The binder covered a largely hydrophobic surface of β-strands and neighbouring loops on its target, the bacterial IS66 family insertion sequence element accessory protein TnpB. One strand of the 65-residue minibinder paired with a target strand, while its helix lay across leucines and aromatic side chains.

Target sequence: MFNFSSSLRIYLCVDPTDMRKAFNGLYAIAKHQLDLNPMDGSLFLFANRRRDRVKLLYWDGTGFWVLAMRLEKGTFWWPGRTEANHTKWS

Starting binder: MRVPQPRYEDDRLVFTVEVRDRNGRVSKFYVEAERDDFNDGDPERAKRIAELFEEVVERLIREEQ

Predicted starting complex, target first:
């Protein structure tokens, strides 16, 4: 689904992320590595190198949520590195 | 969209995602979401968050297939 809804922006971090990172680590990636605002209501997606684990970071207006998921088989689709270190996906 | 059944387990919101592939096979995944300590369990907020995450996760899984 491709929708330019003003209520949600989704960004995927292209470079692999250490899945041991939690709120502060993921915040730091979004803010300092991607040069985005982690608290503007956007959804940030991070995956490990194998792309069998993903974490999502989301600010709901009052606090952060981190979703963690692991595939038992297969891998997530993930954008390839081109020029940017992130891809808007919405 | 599938109706999520989120529940709190400790400080975690737990729900399931079901994905149907092109052969009609259904796979079920358990998903955990954790909120920062300063945000307690408002049931309506938790439901909206689970629905958002479920949609994003389903999209990620479908793109793989």
């Amino acid at each position: 689904m491709f929708n330019f809804s003003s209520s949600l922006r989704i960004y995927l971090c292209v470079d692999p992320t250490d899945m041991r990172k939690a709120f502060n680590g993921l915040y730091a990636i979004a803010k300092h590595q991607l040069d985005l605002n982690p608290m503007d209501g956007s959804l940030f997606l991070f995956a490990n190198r194998r792309r069998d684990r993903v974490k999502l970071l989301y600010w709901d207006g009052t606090g952060f949520w981190v979703l963690a998921m692991r595939l038992e088989k297969g891998t997530f689709w993930w954008p390839g590195r081109t020029e940017a270190n992130h891809t808007k996906w919405s | 969209m599938r109706v999520p059944q989120p529940r709190y387990e400790d400080d975690r919101l737990v729900f399931t995602v079901e994905v149907r592939d092109r052969n009609g096979r259904v796979s079920k995944f358990y998903v955990e979401a954790e909120r920062d300590d300063f945000n307690d369990g408002d049931p309506e907020r938790a439901k909206r968050i689970a629905e958002l995450f479920e949609e994003v996760v389903e999209r990620l899984i479908r793109e793989e297939q």

All structures and outcomes here were predicted computationally, and none was checked by experiment. Each step mutated the reference, meaning the best binder so far.

The first step made E32H and D36R, at residues whose backbones hydrogen-bonded to target A68 and F64. The pair made little difference to predicted binding and was set aside. Both bonds survived, as backbone bonds often do when side chains change, and R36 added packing against target F23 and F64.

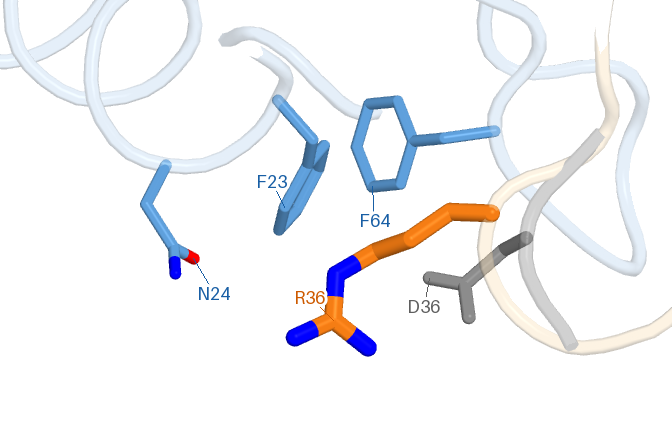
D36R is shown with the old side chain in gray, the new one in orange, and target F23, N24 and F64 in blue. These views use one predicted model apiece and draw its polar contacts as dashes; the text counts only contacts that most of the models share.

Next came N39S, V56I and V57A. N39 had no lasting contact, V56 touched target L43, L45 and L56, and V57 touched target M69. With these in place, predicted binding stayed level, and the reference stood. I56 lay against target I10 and L43, while A57 only grazed M69. A new backbone bond from binder K28 to target E72 may have offset lost packing.

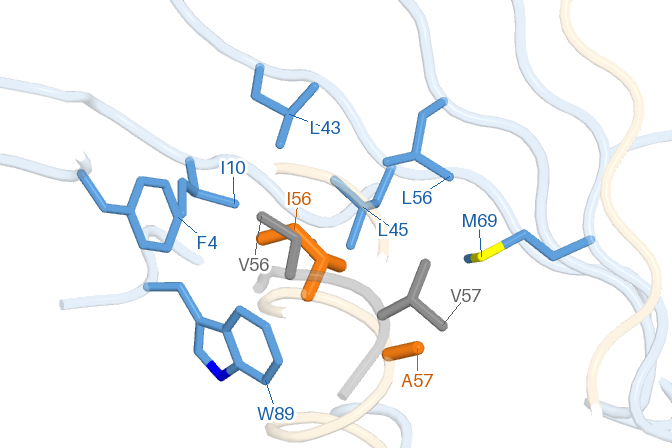
V56I and V57A appear with target residues including I10, L43, L45 and M69.

A33L changed a strand residue resting on target L67, and V56P replaced the same helix valine. When they were introduced, the modelled complex was about as tight, and neither was kept. L33 also reached target W65 and P56 met I10 and L43, but binder L13 and F15 lost their contacts, suggesting an even trade.

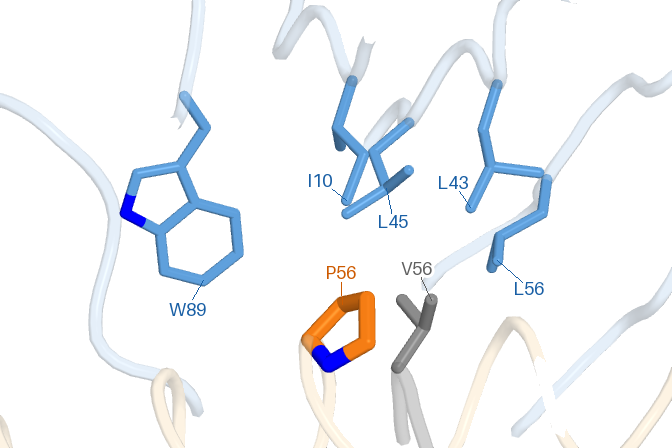
V56P is drawn with target I10, L43, L45, L56 and W89.

Consider F53Y, R59T and E63Q. F53 had sat among target L56, Y58, W65 and L67, with R59 on target W89 and E63 on W77. The mutations hurt predicted binding and were dropped. No reliable arrangement of the complex emerged, so a penalty for burying tyrosine's hydroxyl was only one possible explanation.

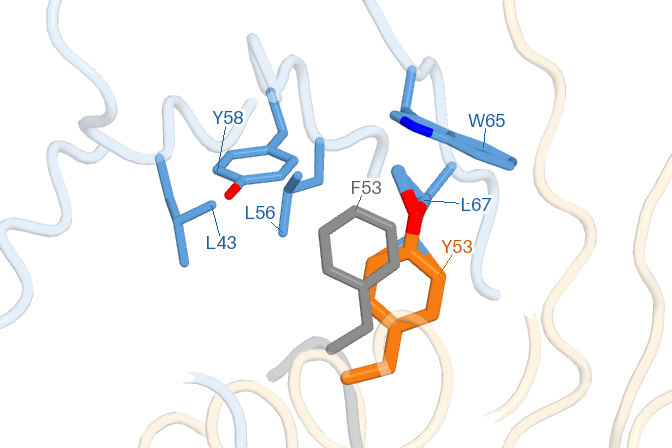
F53Y is shown among target L43, L56, Y58, W65 and L67.

R35Y, R45K and E63L altered two arginines salt-bridged to target D60 and the glutamate on target W77. With them in place, predicted binding held steady, leaving the reference unchanged. Y35 gave up the bridge and a hydrogen bond to target T62, perhaps compensating by lying along G63, F64 and W65. K45 kept its bridge, and L63 added target W89.

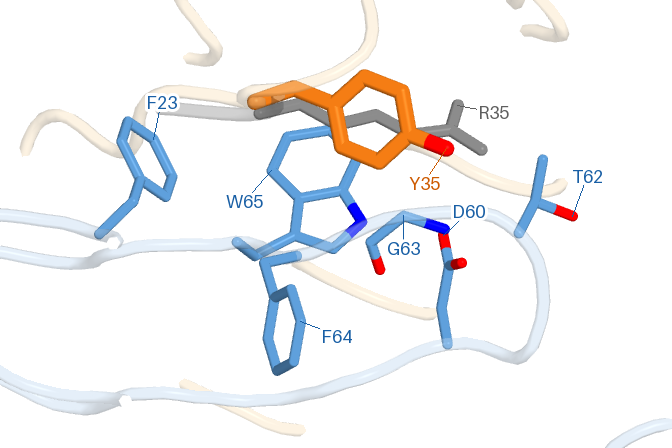
R35Y appears with target residues including D60, T62, F64 and W65.

S27H, Y30E and I61L followed. On the strand, S27 made no steady contact and Y30 grazed target M69, while I61, at the helix end, touched target M69 and F76. When these were introduced, the predicted complex was tighter, and the design became the reference. L61 now met target L71 and F76. Since H27 and E30 made little contact, leucine's shape was a plausible cause, though it was not tested alone.

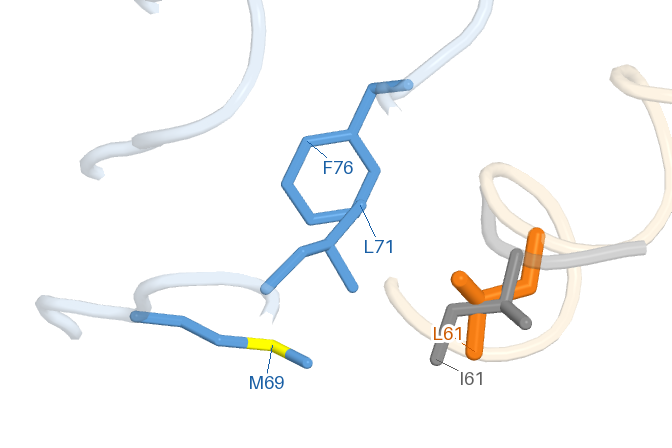
I61L is shown with target M69, L71 and F76.

Now take R45K and I49L. R45 had contacted target D60 and W65, and I49 had touched target Y58 and W65. The pair helped predicted binding and was carried forward. The binder shifted, K45 preserved both contacts, and L49 additionally reached target F4 and L67. Leucine branches farther from the backbone than isoleucine and may have fitted this aromatic cluster better.

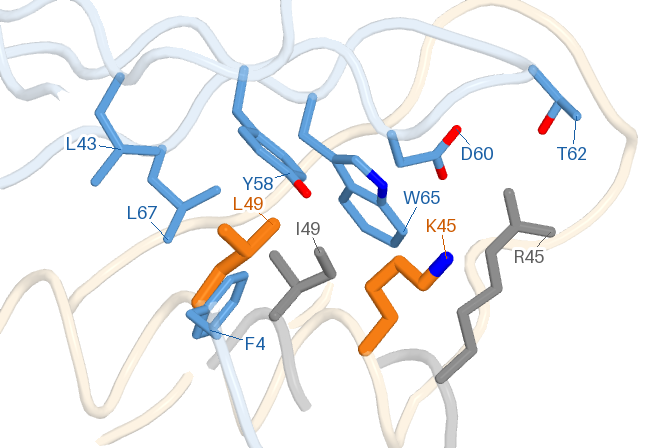
I49L and R45K appear with target residues including F4, Y58, D60, W65 and L67.

The next step combined F29V, D42I and L60M. F29 rested on target M69, D42 skimmed W65, and L60 nestled among target F76, W77, W78 and W89. With these mutations in place, predicted binding fell, so they were discarded. V29 added target L71 and I42 settled on W65, but M60 exchanged W77, including a backbone hydrogen bond, for L45. That loss, or binder D36 leaving target F64, may have outweighed the gains.

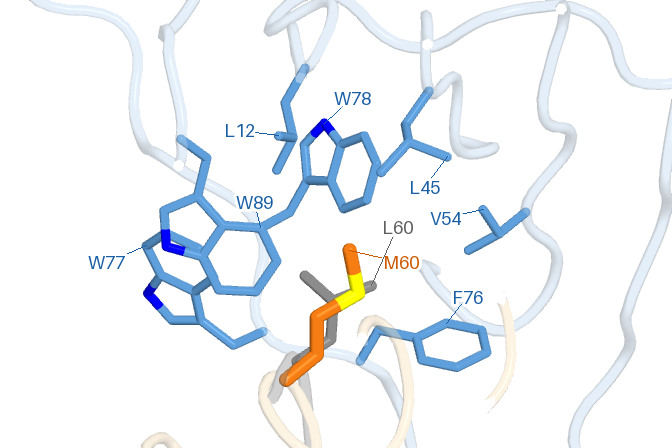
L60M is drawn with target residues including L45, F76, W77, W78 and W89.

E34K and L49F changed a strand residue contacting target F23 and V66 and the recently installed leucine in the aromatic cluster. When they were introduced, the modelled complex was far weaker, and the reference stood. K34 kept its contacts, whereas F49 lost target F4 and L67. The rigid ring may have fitted poorly, although the charge reversal could also have mattered.

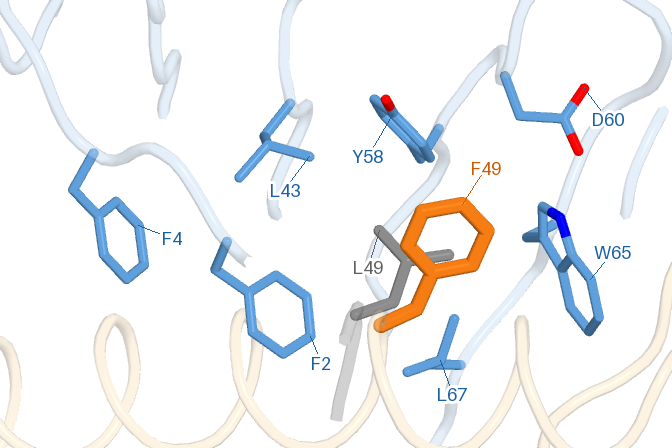
L49F is shown with target residues including F4, Y58, W65 and L67.

Then came E44W and L60K, at a glutamate that brushed target F2 and the leucine among the target's tryptophans. They hurt predicted binding badly and were dropped. The binder could not be placed with confidence, leaving no contacts to interpret, but burying a charge in a hydrophobic pocket is usually costly.

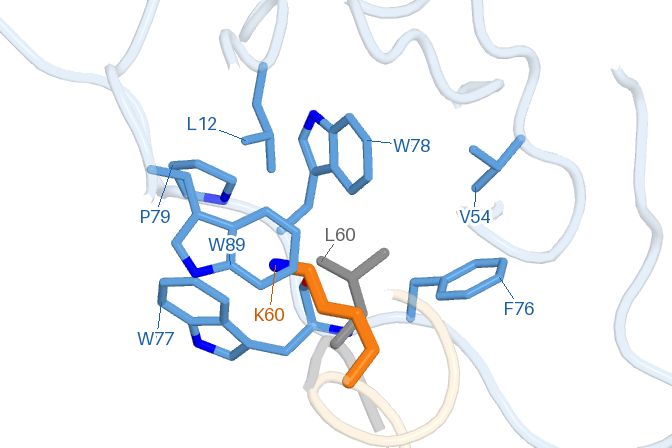
L60K appears with target residues including F76, W77, W78 and W89.

A46S and L49M altered two helix residues that both leaned on target W65. With them in place, predicted binding fell sharply, and neither was kept. S46 scarcely reached W65, and M49 held target Y58, W65 and L67 but lost F4. A polar serine and a flexible methionine probably made this patch less snug.

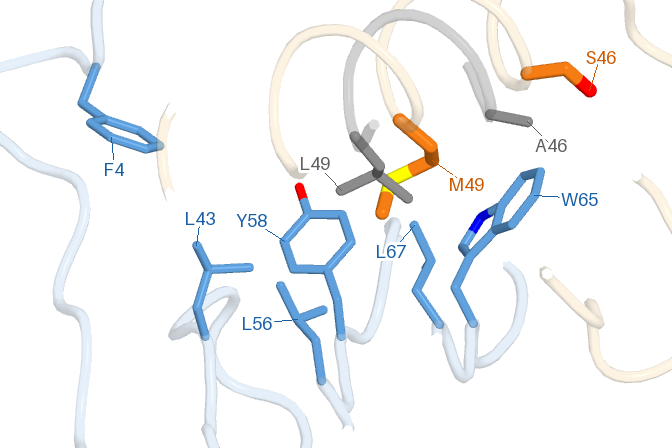
L49M and A46S are shown with target residues including F4, Y58, W65 and L67.

V3I and V56I enlarged two valines, the first without steady contact and the second just reaching target I10, L45 and W89. When they were introduced, the predicted complex was tighter, giving a new reference. I3 remained uninvolved, while I56 packed against target I10 and L45. Its extra carbon may have closed a gap particular to this reference, since V56I had brought no gain in its earlier combination.

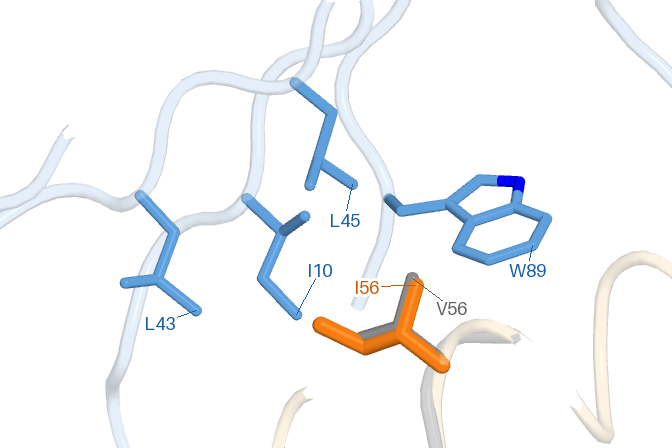
V56I is drawn with target I10, L43, L45 and W89.

Consider next D40E and A46G, where D40 had grazed target W65 and A46 had rested on it. They left predicted binding about the same and were not retained. E40 made no steady contact and G46 hardly touched the ring, suggesting that alanine's packing was dispensable.

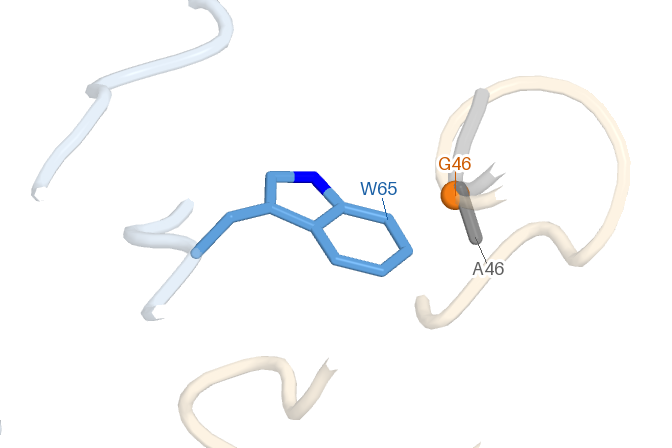
A46G is shown with target W65.

I56L and Q65E changed the isoleucine on target I10 and L45 and the terminal glutamine on target W77. With both in place, predicted binding stayed level, and the reference remained. Those contacts persisted and binder L56 added target W89, so either aliphatic shape seemed acceptable.

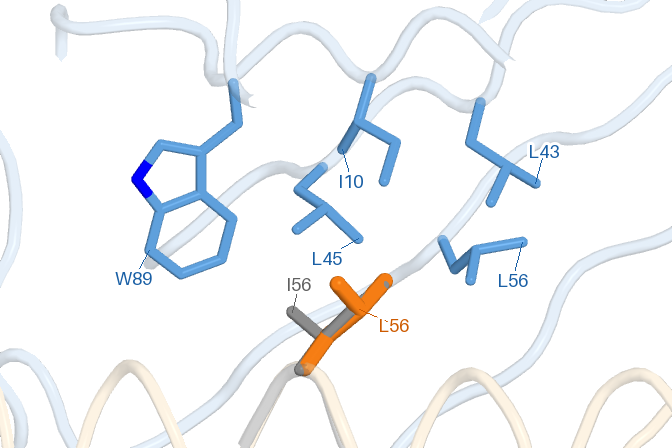
I56L appears with target I10, L43, L45, L56 and W89.

E30K and L61E followed. E30 had lightly touched target A68, M69 and R70, and L61 had packed against target L71 and F76. When these were introduced, the modelled complex was much weaker, and they were discarded. K30 stayed peripheral, but E61 only skimmed target T75, F76 and W77, and binder L60 lost F76 and its backbone bond to W77. A carboxylate probably suited this oily patch poorly.

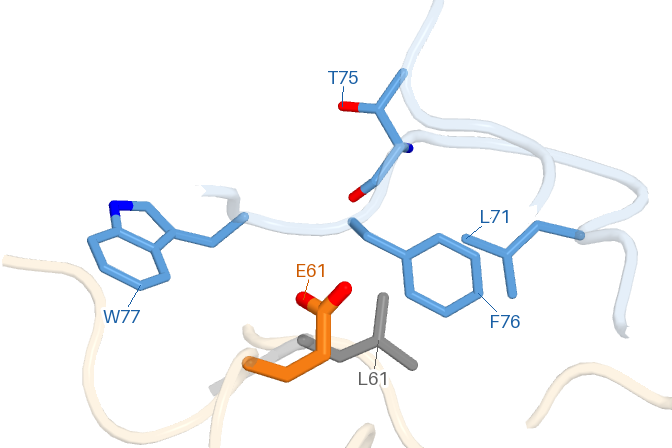
L61E is shown with target L71, T75, F76 and W77.

L49M then returned alongside Q65K, replacing the leucine on target F4, Y58, W65 and L67 and the glutamine on W77. The pair hurt predicted binding and was dropped. K65 gained a hydrogen bond to target T75, while M49 touched F2 instead of F4. Every replacement of L49 had lost that F4 contact, hinting at its importance, though each had a companion mutation.

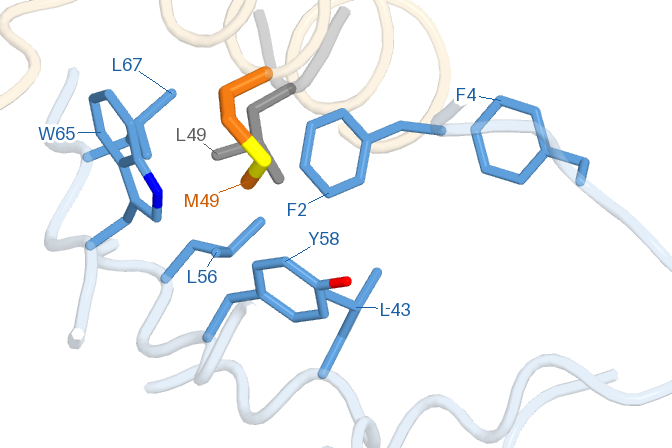
L49M is drawn with target residues including F2, F4, Y58, W65 and L67.

F29Y and L60Y put tyrosines at the residue on target M69 and the one among target F76, W77, W78 and W89. With them in place, predicted binding fell steeply, and the reference stood. Y29 added target L71, but Y60 retained only W89, probably being too bulky for the space leucine had filled.

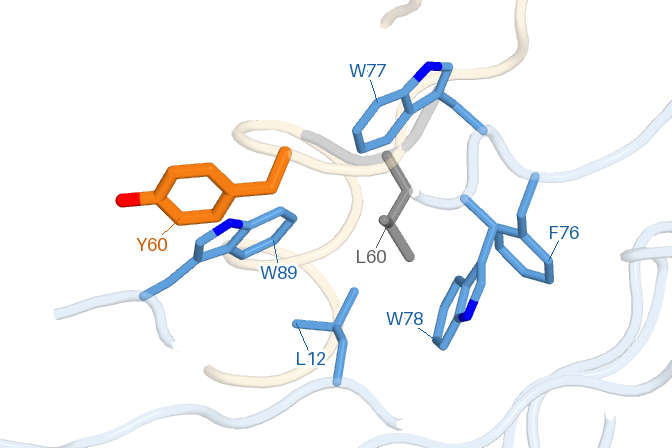
L60Y appears with target L12, F76, W77, W78 and W89.

P43V and V57A changed a helix proline with no steady contact and the valine on target M69. When they were introduced, the predicted complex was tighter, and both were kept. V43 stayed off the target and A57 still met M69, while binder H27, F29 and F38 gained contacts with target K73, L71 and W65, respectively. The smaller alanine may have let the binder settle, but V57A had earlier been part of a neutral step, so the cause remained uncertain.

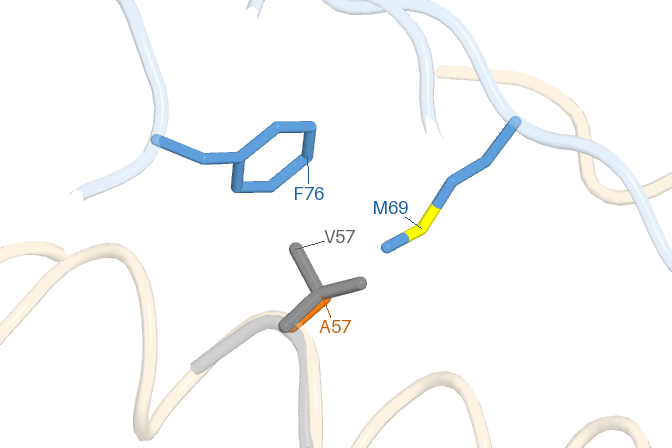
V57A is shown with target M69 and F76.

That design was the best overall, carrying V3I, S27H, Y30E, P43V, R45K, I49L, V56I, V57A and I61L. It was predicted to bind far better than the start, with a confidently modelled interface.

Final binder: MRIPQPRYEDDRLVFTVEVRDRNGRVHKFEVEAERDDFNDGDVEKAKRLAELFEEIAERLLREEQ

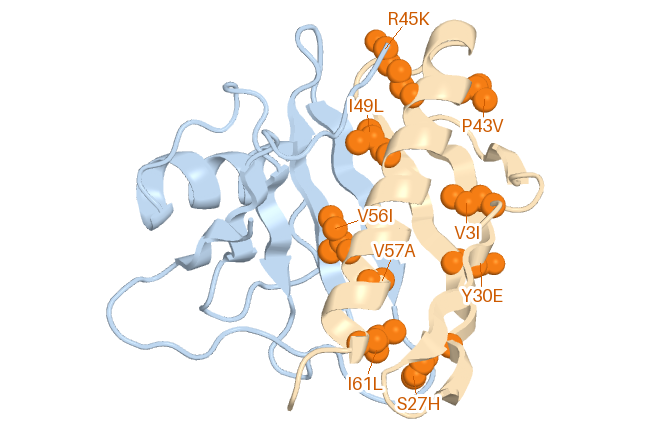
The final complex is shown with the target in pale blue, the binder in pale orange, and side chains that differ from the start as orange spheres.

The predictions favored a binder that paired its backbone at positions 32 and 34 with target A68 and V66 and presented a hydrophobic helix face. That face did best with leucine at 49 against target F4, Y58, W65 and L67, leucine at 60 among F76 and the tryptophans, and leucine at 61 on L71 and F76. Between them, the favored binder had phenylalanine at 53, isoleucine or leucine at 56 and a small residue at 57, with positive side chains at 35 and 45 facing target D60. Although no mutation was tested alone, the predictions argued against charge at binder positions 60 and 61, aromatic rings or methionine at 49 and 60, and, more tentatively, tyrosine at 53.